A surface that mixes carboxylates with aliphatic side chains poses an awkward chemical problem: a partner has to cover the nonpolar groups without stripping water from charges it cannot compensate. The target here, a carrier domain-containing protein from Fibrisoma, has such a surface. The structures and outcomes below are all model predictions, and experiments might show different effects on binding.

Target sequence: MTNDFDMTDSMNAPVRRMLREMGVRQEALTNEADLTLDLGLDSLDRIDLLVQLEIRYGIRIVDQEWHRLHTIRQMEYYVAEQIGRKRCLTSSLVKADIETAA

Starting 90-residue minibinder: NPPGSRFTIEVDVDGRRYVFTVDASLLRGRSPRFQRRARYYARRLARNPELAGPRLVAAVRRYEETGDEEDLEALFVLLFAIALERQARQ

Here is the predicted structure of the unmutated complex.
Amino acid sequence: MTNDFDMTDSMNAPVRRMLREMGVRQEALTNEADLTLDLGLDSLDRIDLLVQLEIRYGIRIVDQEWHRLHTIRQMEYYVAEQIGRKRCLTSSLVKADIETAA
Amino acid sequence: NPPGSRFTIEVDVDGRRYVFTVDASLLRGRSPRFQRRARYYARRLARNPELAGPRLVAAVRRYEETGDEEDLEALFVLLFAIALERQARQ
Repeated sequence: MTNDFDMTDSMNAPVRRMLREMGVRQEALTNEADLTLDLGLDSLDRIDLLVQLEIRYGIRIVDQEWHRLHTIRQMEYYVAEQIGRKRCLTSSLVKADIETAA
Repeated sequence: NPPGSRFTIEVDVDGRRYVFTVDASLLRGRSPRFQRRARYYARRLARNPELAGPRLVAAVRRYEETGDEEDLEALFVLLFAIALERQARQ
């Protein structure tokens, strides 16, 4: 499937789906819900959400842009935009081989 | 020392290598809230262990960006969660 954003059902939107999997009740997932103030997610929960979205949908989420977003609507719009672009993640993380001692 | 409580966790973030040494037995010295978070995320990691690396990368990046104490604490919670999950597999 080349387009995952035929969104006639907001319950299947990417951010809402991940939040439900993290245990957030469906009735709390309104467009205006603030992830921190209304849903009680801390910074590690927000990182978890970011990582799962990147992996599940094959997108790159720019950390600085992500952490300026506060509501489900903002995040869904951002994620939909990234999915529509389908950015190639060819920029490689350079792995340095370093032996370490505990 | 109990065997298997100390772990070296290595991650590459944007071309930089980070090496963390975490002693899971030191979790007892953290606040009860910290301990509950670490155990919670360890159970989540047990279900999806492949996410540990990407999550650690993201947590390091966030702290490098902000310098905030909350982001440092999140990084430490995640490191303990990884150590706990590794300990449980032994």

Each step makes swaps in the parent sequence, meaning the best binder design so far. At first this is the starting design, which has no reliable predicted placement on the target.

Step 1 makes Glu10Asn/Gly15Ala/Arg44Trp/Ala58Met, and predicted binding is reduced. The swaps add bulky nonpolar groups to binder helices 2 and 3 and alter strand 1 and a loop. Neither version docks convincingly, so contacts cannot explain the drop.

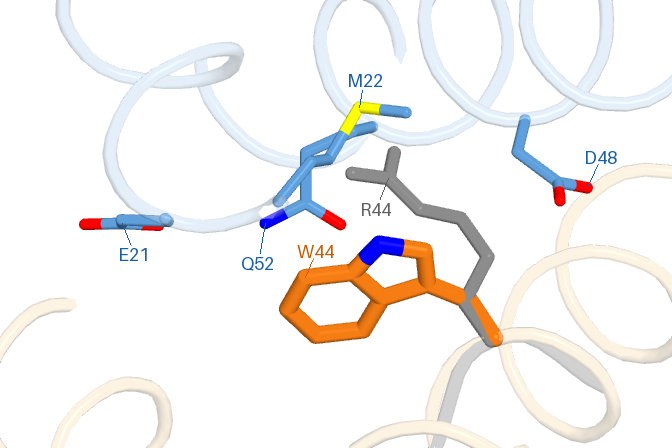
Binder swap Arg44Trp is shown with target Glu21, Met22, Asp48 and Gln52, with the old side chain gray, the new one orange and target residues blue. Dashes in these pictures mark polar contacts in a single prediction; the text goes by what most predictions agree on, which may be fewer bonds.

Step 2, Arg17Leu/Leu51Trp/Ala59Lys/Leu78Phe, is expected to give a weaker binder. Strand 2 loses a charge, helix 3 gains one, and aromatic rings enter helices 3 and 4, without producing a defined interface.

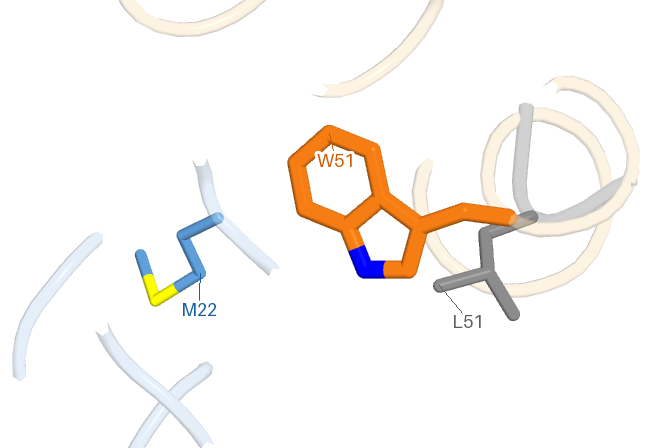
Binder swap Leu51Trp is shown with target Met22.

With Arg17Tyr/Arg44Asn/Pro54Val/Glu70Ile in step 3, predicted binding is reduced. Three charged side chains become neutral and helix 3 loses a proline, while the binder's position stays uncertain.

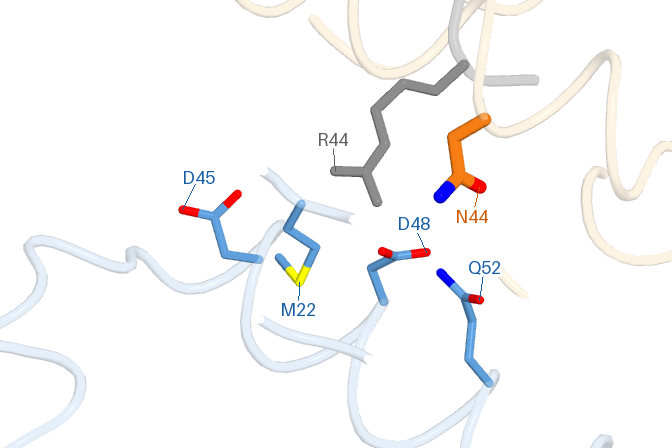
Binder swap Arg44Asn appears with target Met22, Asp45, Asp48 and Gln52.

Step 4 introduces Arg6Ile/Arg33Lys/Tyr41Trp/Leu51Ile, and the variant is expected to be a weaker binder. In this company, a larger aromatic ring at position 41 of binder helix 2 does not settle the docking.

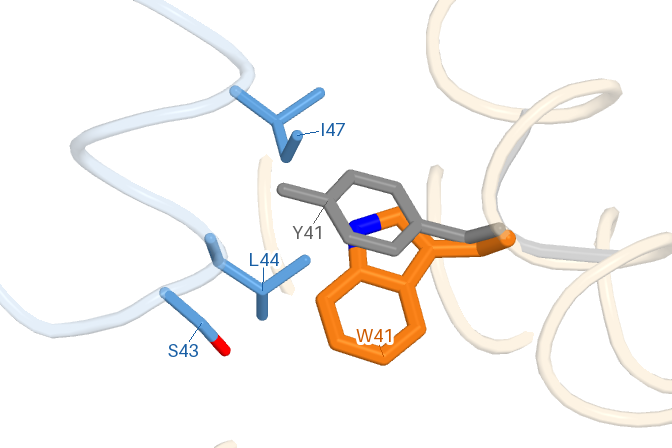
Binder swap Tyr41Trp is drawn with target Ser43, Leu44 and Ile47.

Thr8Val/Tyr41Leu/Arg44Leu/Glu65Arg, in step 5, reduces predicted binding. Helix 2 becomes greasier and a charge on helix 3 is reversed, but there are no dependable contacts to interpret.

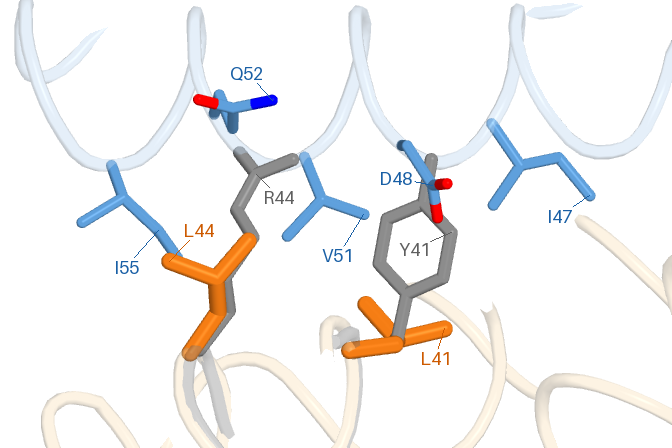
Binder swaps Tyr41Leu/Arg44Leu are shown with target Ile47, Asp48, Val51, Gln52 and Ile55.

Step 6 tries Arg17Lys/Tyr41Leu/Glu70Tyr, and a weaker binder is expected. An aromatic ring leaves helix 2 and another replaces an acid on helix 4, with the binding mode still unresolved.

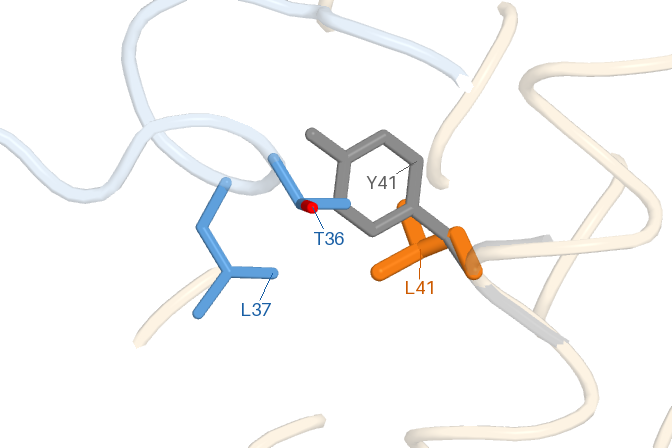
Binder swap Tyr41Leu appears with target Thr36 and Leu37.

In step 7, Tyr41Arg/Arg55Glu/Arg62Ile/Leu78Phe lowers predicted binding. Helix 3 loses two arginines and gains a carboxylate. That might suit an acidic target poorly, although no trustworthy complex supports the idea.

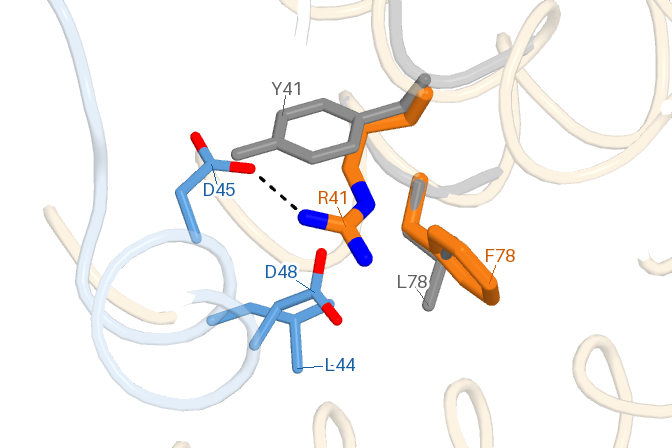
Binder swaps Tyr41Arg/Leu78Phe are drawn with target Leu44, Asp45 and Asp48.

Step 8 combines Asp12Thr/Val19Thr/Arg44Leu, and predicted binding is reduced. Threonine generally suits strands, but placing one in each, alongside a leucine on helix 2, yields no clear binding site.

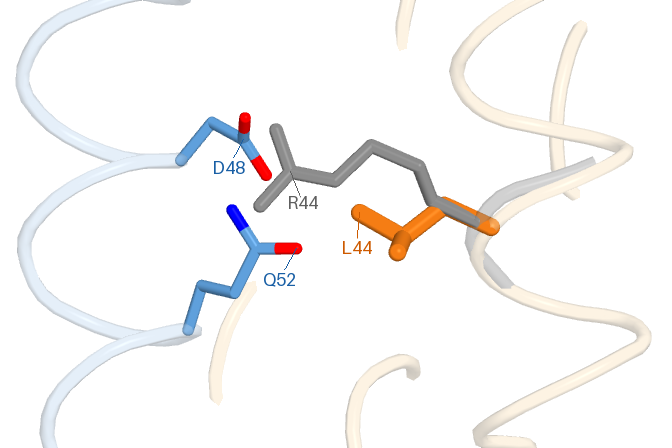
Binder swap Arg44Leu is shown with target Asp48 and Gln52.

The step 9 variant, Arg37Phe/Pro54Thr/Arg62Tyr, is expected to be a weaker binder. Helices 2 and 3 each trade a positive charge for a ring, and the placement remains too doubtful to reveal a cause.

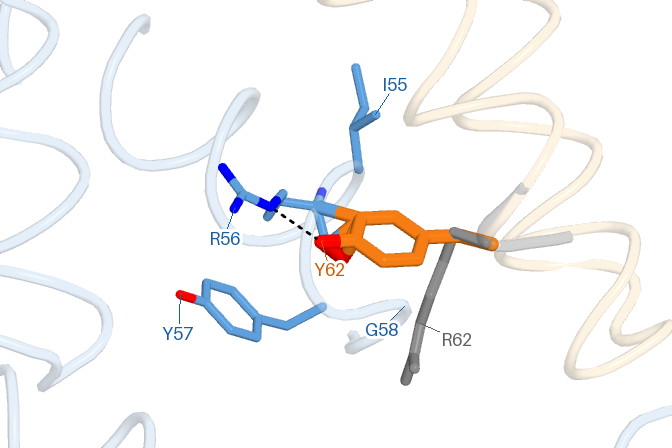
Binder swap Arg62Tyr appears with target Ile55, Arg56, Tyr57 and Gly58.

Step 10 makes Glu10Arg alone, and predicted binding is reduced. This charge reversal on strand 1 brings no defined interface, which suggests that simply making the binder more positive is not enough.

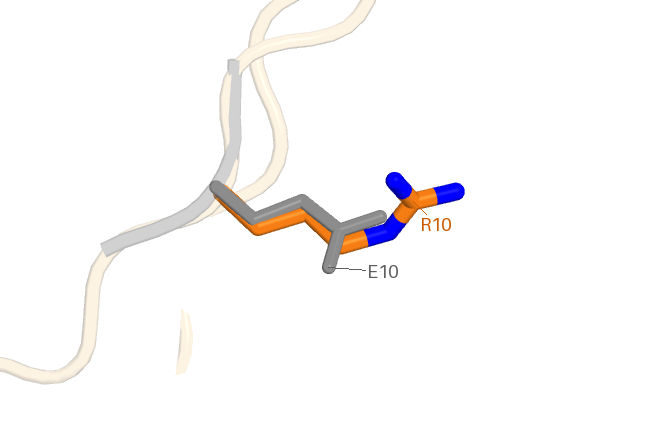
Binder swap Glu10Arg is shown with no target residue near enough to draw.

Arg17Ser, in step 11, is expected to weaken binding. A small hydroxyl replaces a long cation on strand 2, with no reliable contacts to account for the effect. None of the swaps so far is carried forward.

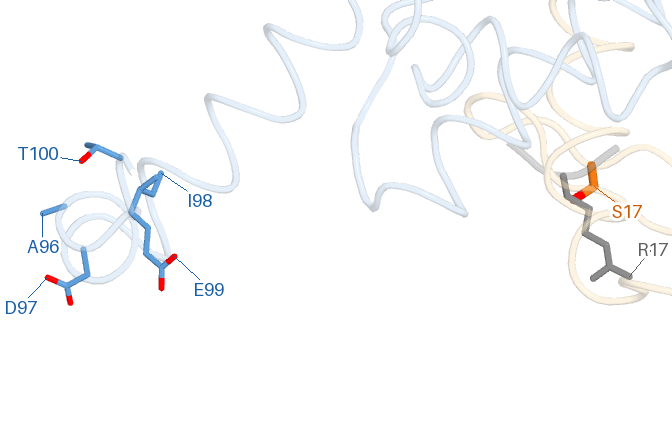
Binder swap Arg17Ser is drawn with target Ala96, Asp97, Ile98, Glu99 and Thr100.

Step 12 makes Arg37Lys/Tyr41Phe/Arg44Asn, and predicted binding is greatly improved. The three positions lie along one face of binder helix 2, and the complex now takes a well-defined shape. Binder Lys37 forms salt bridges with target Asp42 and Asp45, while binder Phe41 rests against target Leu44 and Asp48. The binder's Asn44 makes no lasting contact.

The likely benefit is a matching pattern, with an amine between two acids and a nonpolar ring beside a leucine. Phenylalanine also lacks tyrosine's hydroxyl, which can be costly to bury. Because the swaps arrive together, none can take sole credit. All three enter the parent sequence.

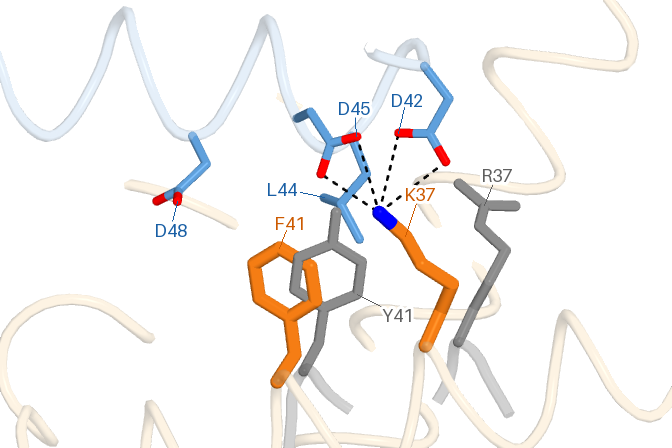
Binder swaps Arg37Lys/Tyr41Phe are shown with target Asp42, Leu44, Asp45 and Asp48.

With Phe41Leu in step 13, the design is expected to be a much weaker binder. Once the ring that lies against target Leu44 and Asp48 is removed, the whole placement becomes uncertain. Leucine is also hydrophobic, so the ring's size or flat shape probably matters. The parent sequence keeps Phe41.

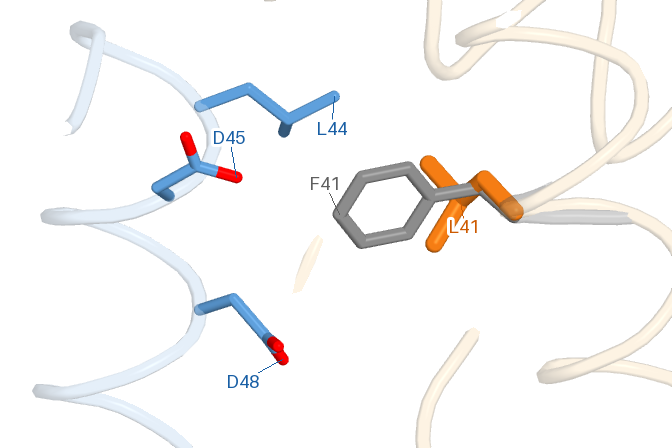
Binder swap Phe41Leu appears with target Leu44, Asp45 and Asp48.

Step 14 introduces Glu65Arg, and predicted binding is improved. The old glutamate, on binder helix 3, leans on target Gln64. Arginine preserves that contact and adds a salt bridge to target Asp63. Replacing a negative charge with a positive one near this acid plausibly explains the gain, even though binder Arg55 loses its contact with target Val51.

The same swap was part of the losing set in step 5, so its value may depend on an interface already being in place, or the other swaps there may have masked it. Arg65 joins the parent sequence.

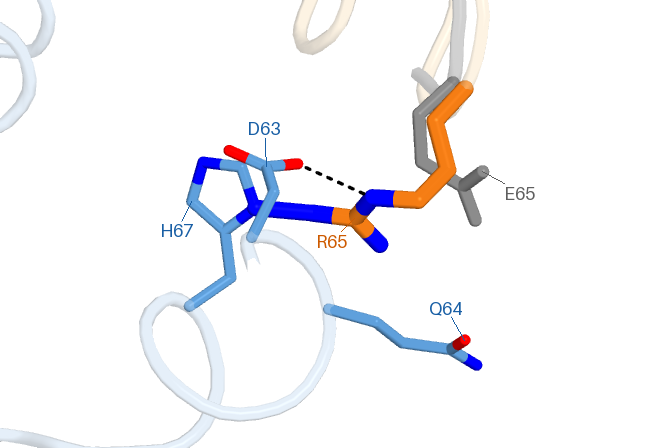
Binder swap Glu65Arg is drawn with target Asp63, Gln64 and His67.

Glu10Ser/Arg55Trp/Arg62Ala, in step 15, leaves predicted binding essentially unchanged. On binder helix 3, Trp55 exchanges arginine's salt bridge to target Asp48 for a hydrogen bond and also covers target Val51. Binder Arg62 lies against target Ile47 and His67 and hydrogen-bonds to the histidine, whereas alanine only grazes target Ile47 and Asp63. Binder position 10 has no persistent contact in either form.

Elsewhere, binder Pro54 meets target Val51, and binder Lys37 gains contact with target Leu44 but loses its bridge to Asp45. Binder Glu70 also comes near the like charge of target Asp42. Gains and losses may roughly cancel, and the parent sequence stays as it is.

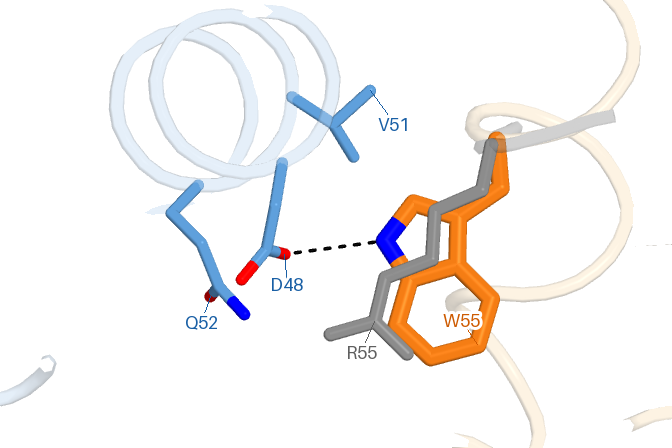
Binder swap Arg55Trp is shown with target Asp48, Val51 and Gln52.

Step 16 makes Glu10Ser/Asn44Arg/Arg55Trp/Val77Thr, and the result is expected to be a stronger binder. Binder Trp55 again gives up a salt bridge, hydrogen-bonding to target Asp48 and lying across Asp48 and Val51. This time binder Arg44, restored in place of an idle asparagine, supplies a salt bridge to that same acid. On helix 4, binder Thr77 touches target Leu44 as the similarly shaped valine does, and binder Ser10 has no steady partner.

Binder Lys37 and Pro54 gain contacts with target Leu44 and Val51 respectively, while binder Arg62 shifts from target Ile47 to Asp63 and holds on to His67. A reasonable reading is that the indole adds nonpolar coverage while Arg44 takes over the charge pairing. However, the advantage over step 15 could also come from keeping Arg62 or adding Thr77. All four swaps are carried forward.

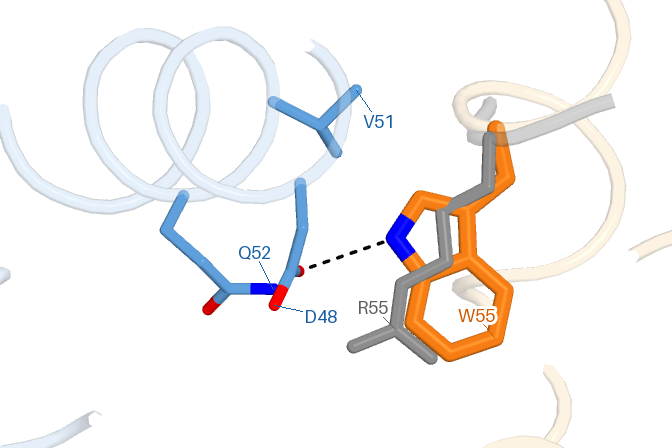
Binder swap Arg55Trp appears with target Asp48, Val51 and Gln52.

After Glu70Pro in step 17, predicted binding is about the same. The glutamate on binder helix 4 sits against target Ser43 and hydrogen-bonds to its backbone, while proline only brushes that serine. Binder Arg61 picks up contact with target Asp63 as binder Arg62 moves from there back to target Ile47. The lost hydrogen bond appears either to contribute little or to be offset. The swap is not kept.

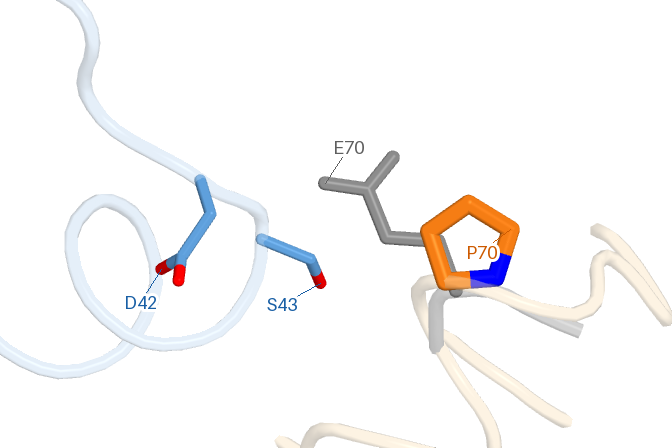
Binder swap Glu70Pro is drawn with target Asp42 and Ser43.

Step 18 tries Lys37Phe/Phe41Pro/Arg62Ala, and predicted binding is sharply reduced. The swaps remove the amine paired with target Asp42 and Asp45, the ring on target Leu44 and Asp48, and the arginine engaging target Asp63 and His67. Proline may also distort binder helix 2. No credible docking remains, and the damage cannot be divided among the swaps, which are all discarded.

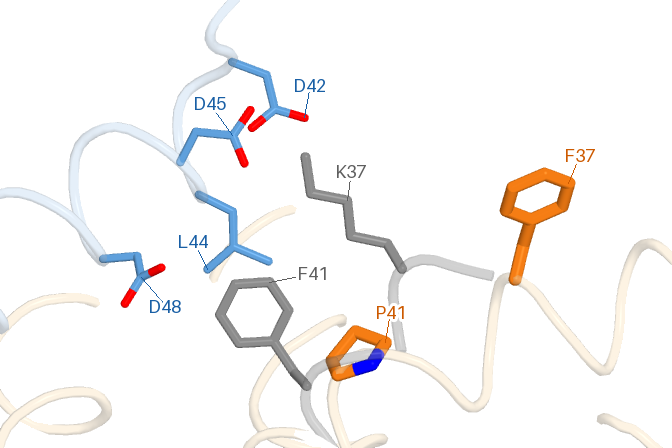
Binder swaps Lys37Phe/Phe41Pro are shown with target Asp42, Leu44, Asp45 and Asp48.

The best design overall comes from step 16 and is expected to be a far stronger binder than the start. It carries Glu10Ser/Arg37Lys/Tyr41Phe/Arg55Trp/Glu65Arg/Val77Thr, with binder position 44 back at its original arginine.

Final sequence: NPPGSRFTISVDVDGRRYVFTVDASLLRGRSPRFQRKARYFARRLARNPELAGPWLVAAVRRYERTGDEEDLEALFTLLFAIALERQARQ

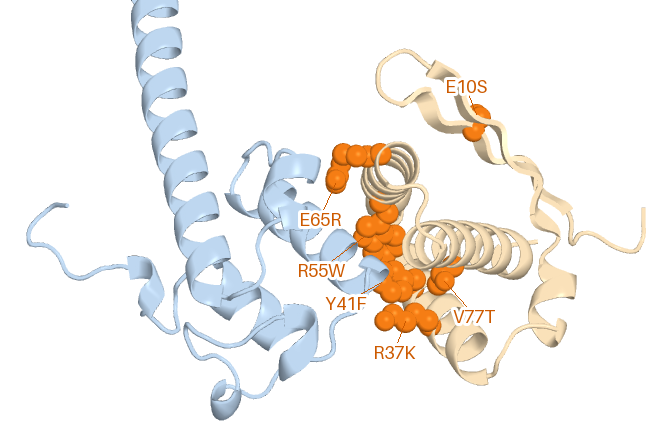
The whole final complex is shown with the target pale blue, the binder pale orange and the side chains that differ from the start as orange spheres.

The predictions favor a binder that covers target Leu44 and Val51 and sets positive charges beside the surrounding acids. On binder helix 2, that means phenylalanine at 41, flanked by Arg33 pairing with target Asp42, Lys37 with target Asp42 and Asp45, and Arg44 with target Asp48. On helix 3, binder Pro54 and Trp55 cover target Val51, with the indole also donating a hydrogen bond to Asp48, while binder Arg62 and Arg65 reach target His67 and Asp63. On helix 4, binder Ala74, Thr77 and Leu78 gather around target Leu44, and binder Glu70 and Asp71 hydrogen-bond to target Ser43, although Glu70 appears replaceable.

Single swaps support binder Phe41 and Arg65 most directly, and the other preferences rest on modelled contacts and grouped changes. The predictions argue against replacing the ring at 41 with leucine, returning an acid to 65, or removing the side chains of Lys37, Phe41 and Arg62 together. Added charge or hydrophobic bulk seems to help only where it meets a complementary group on the target.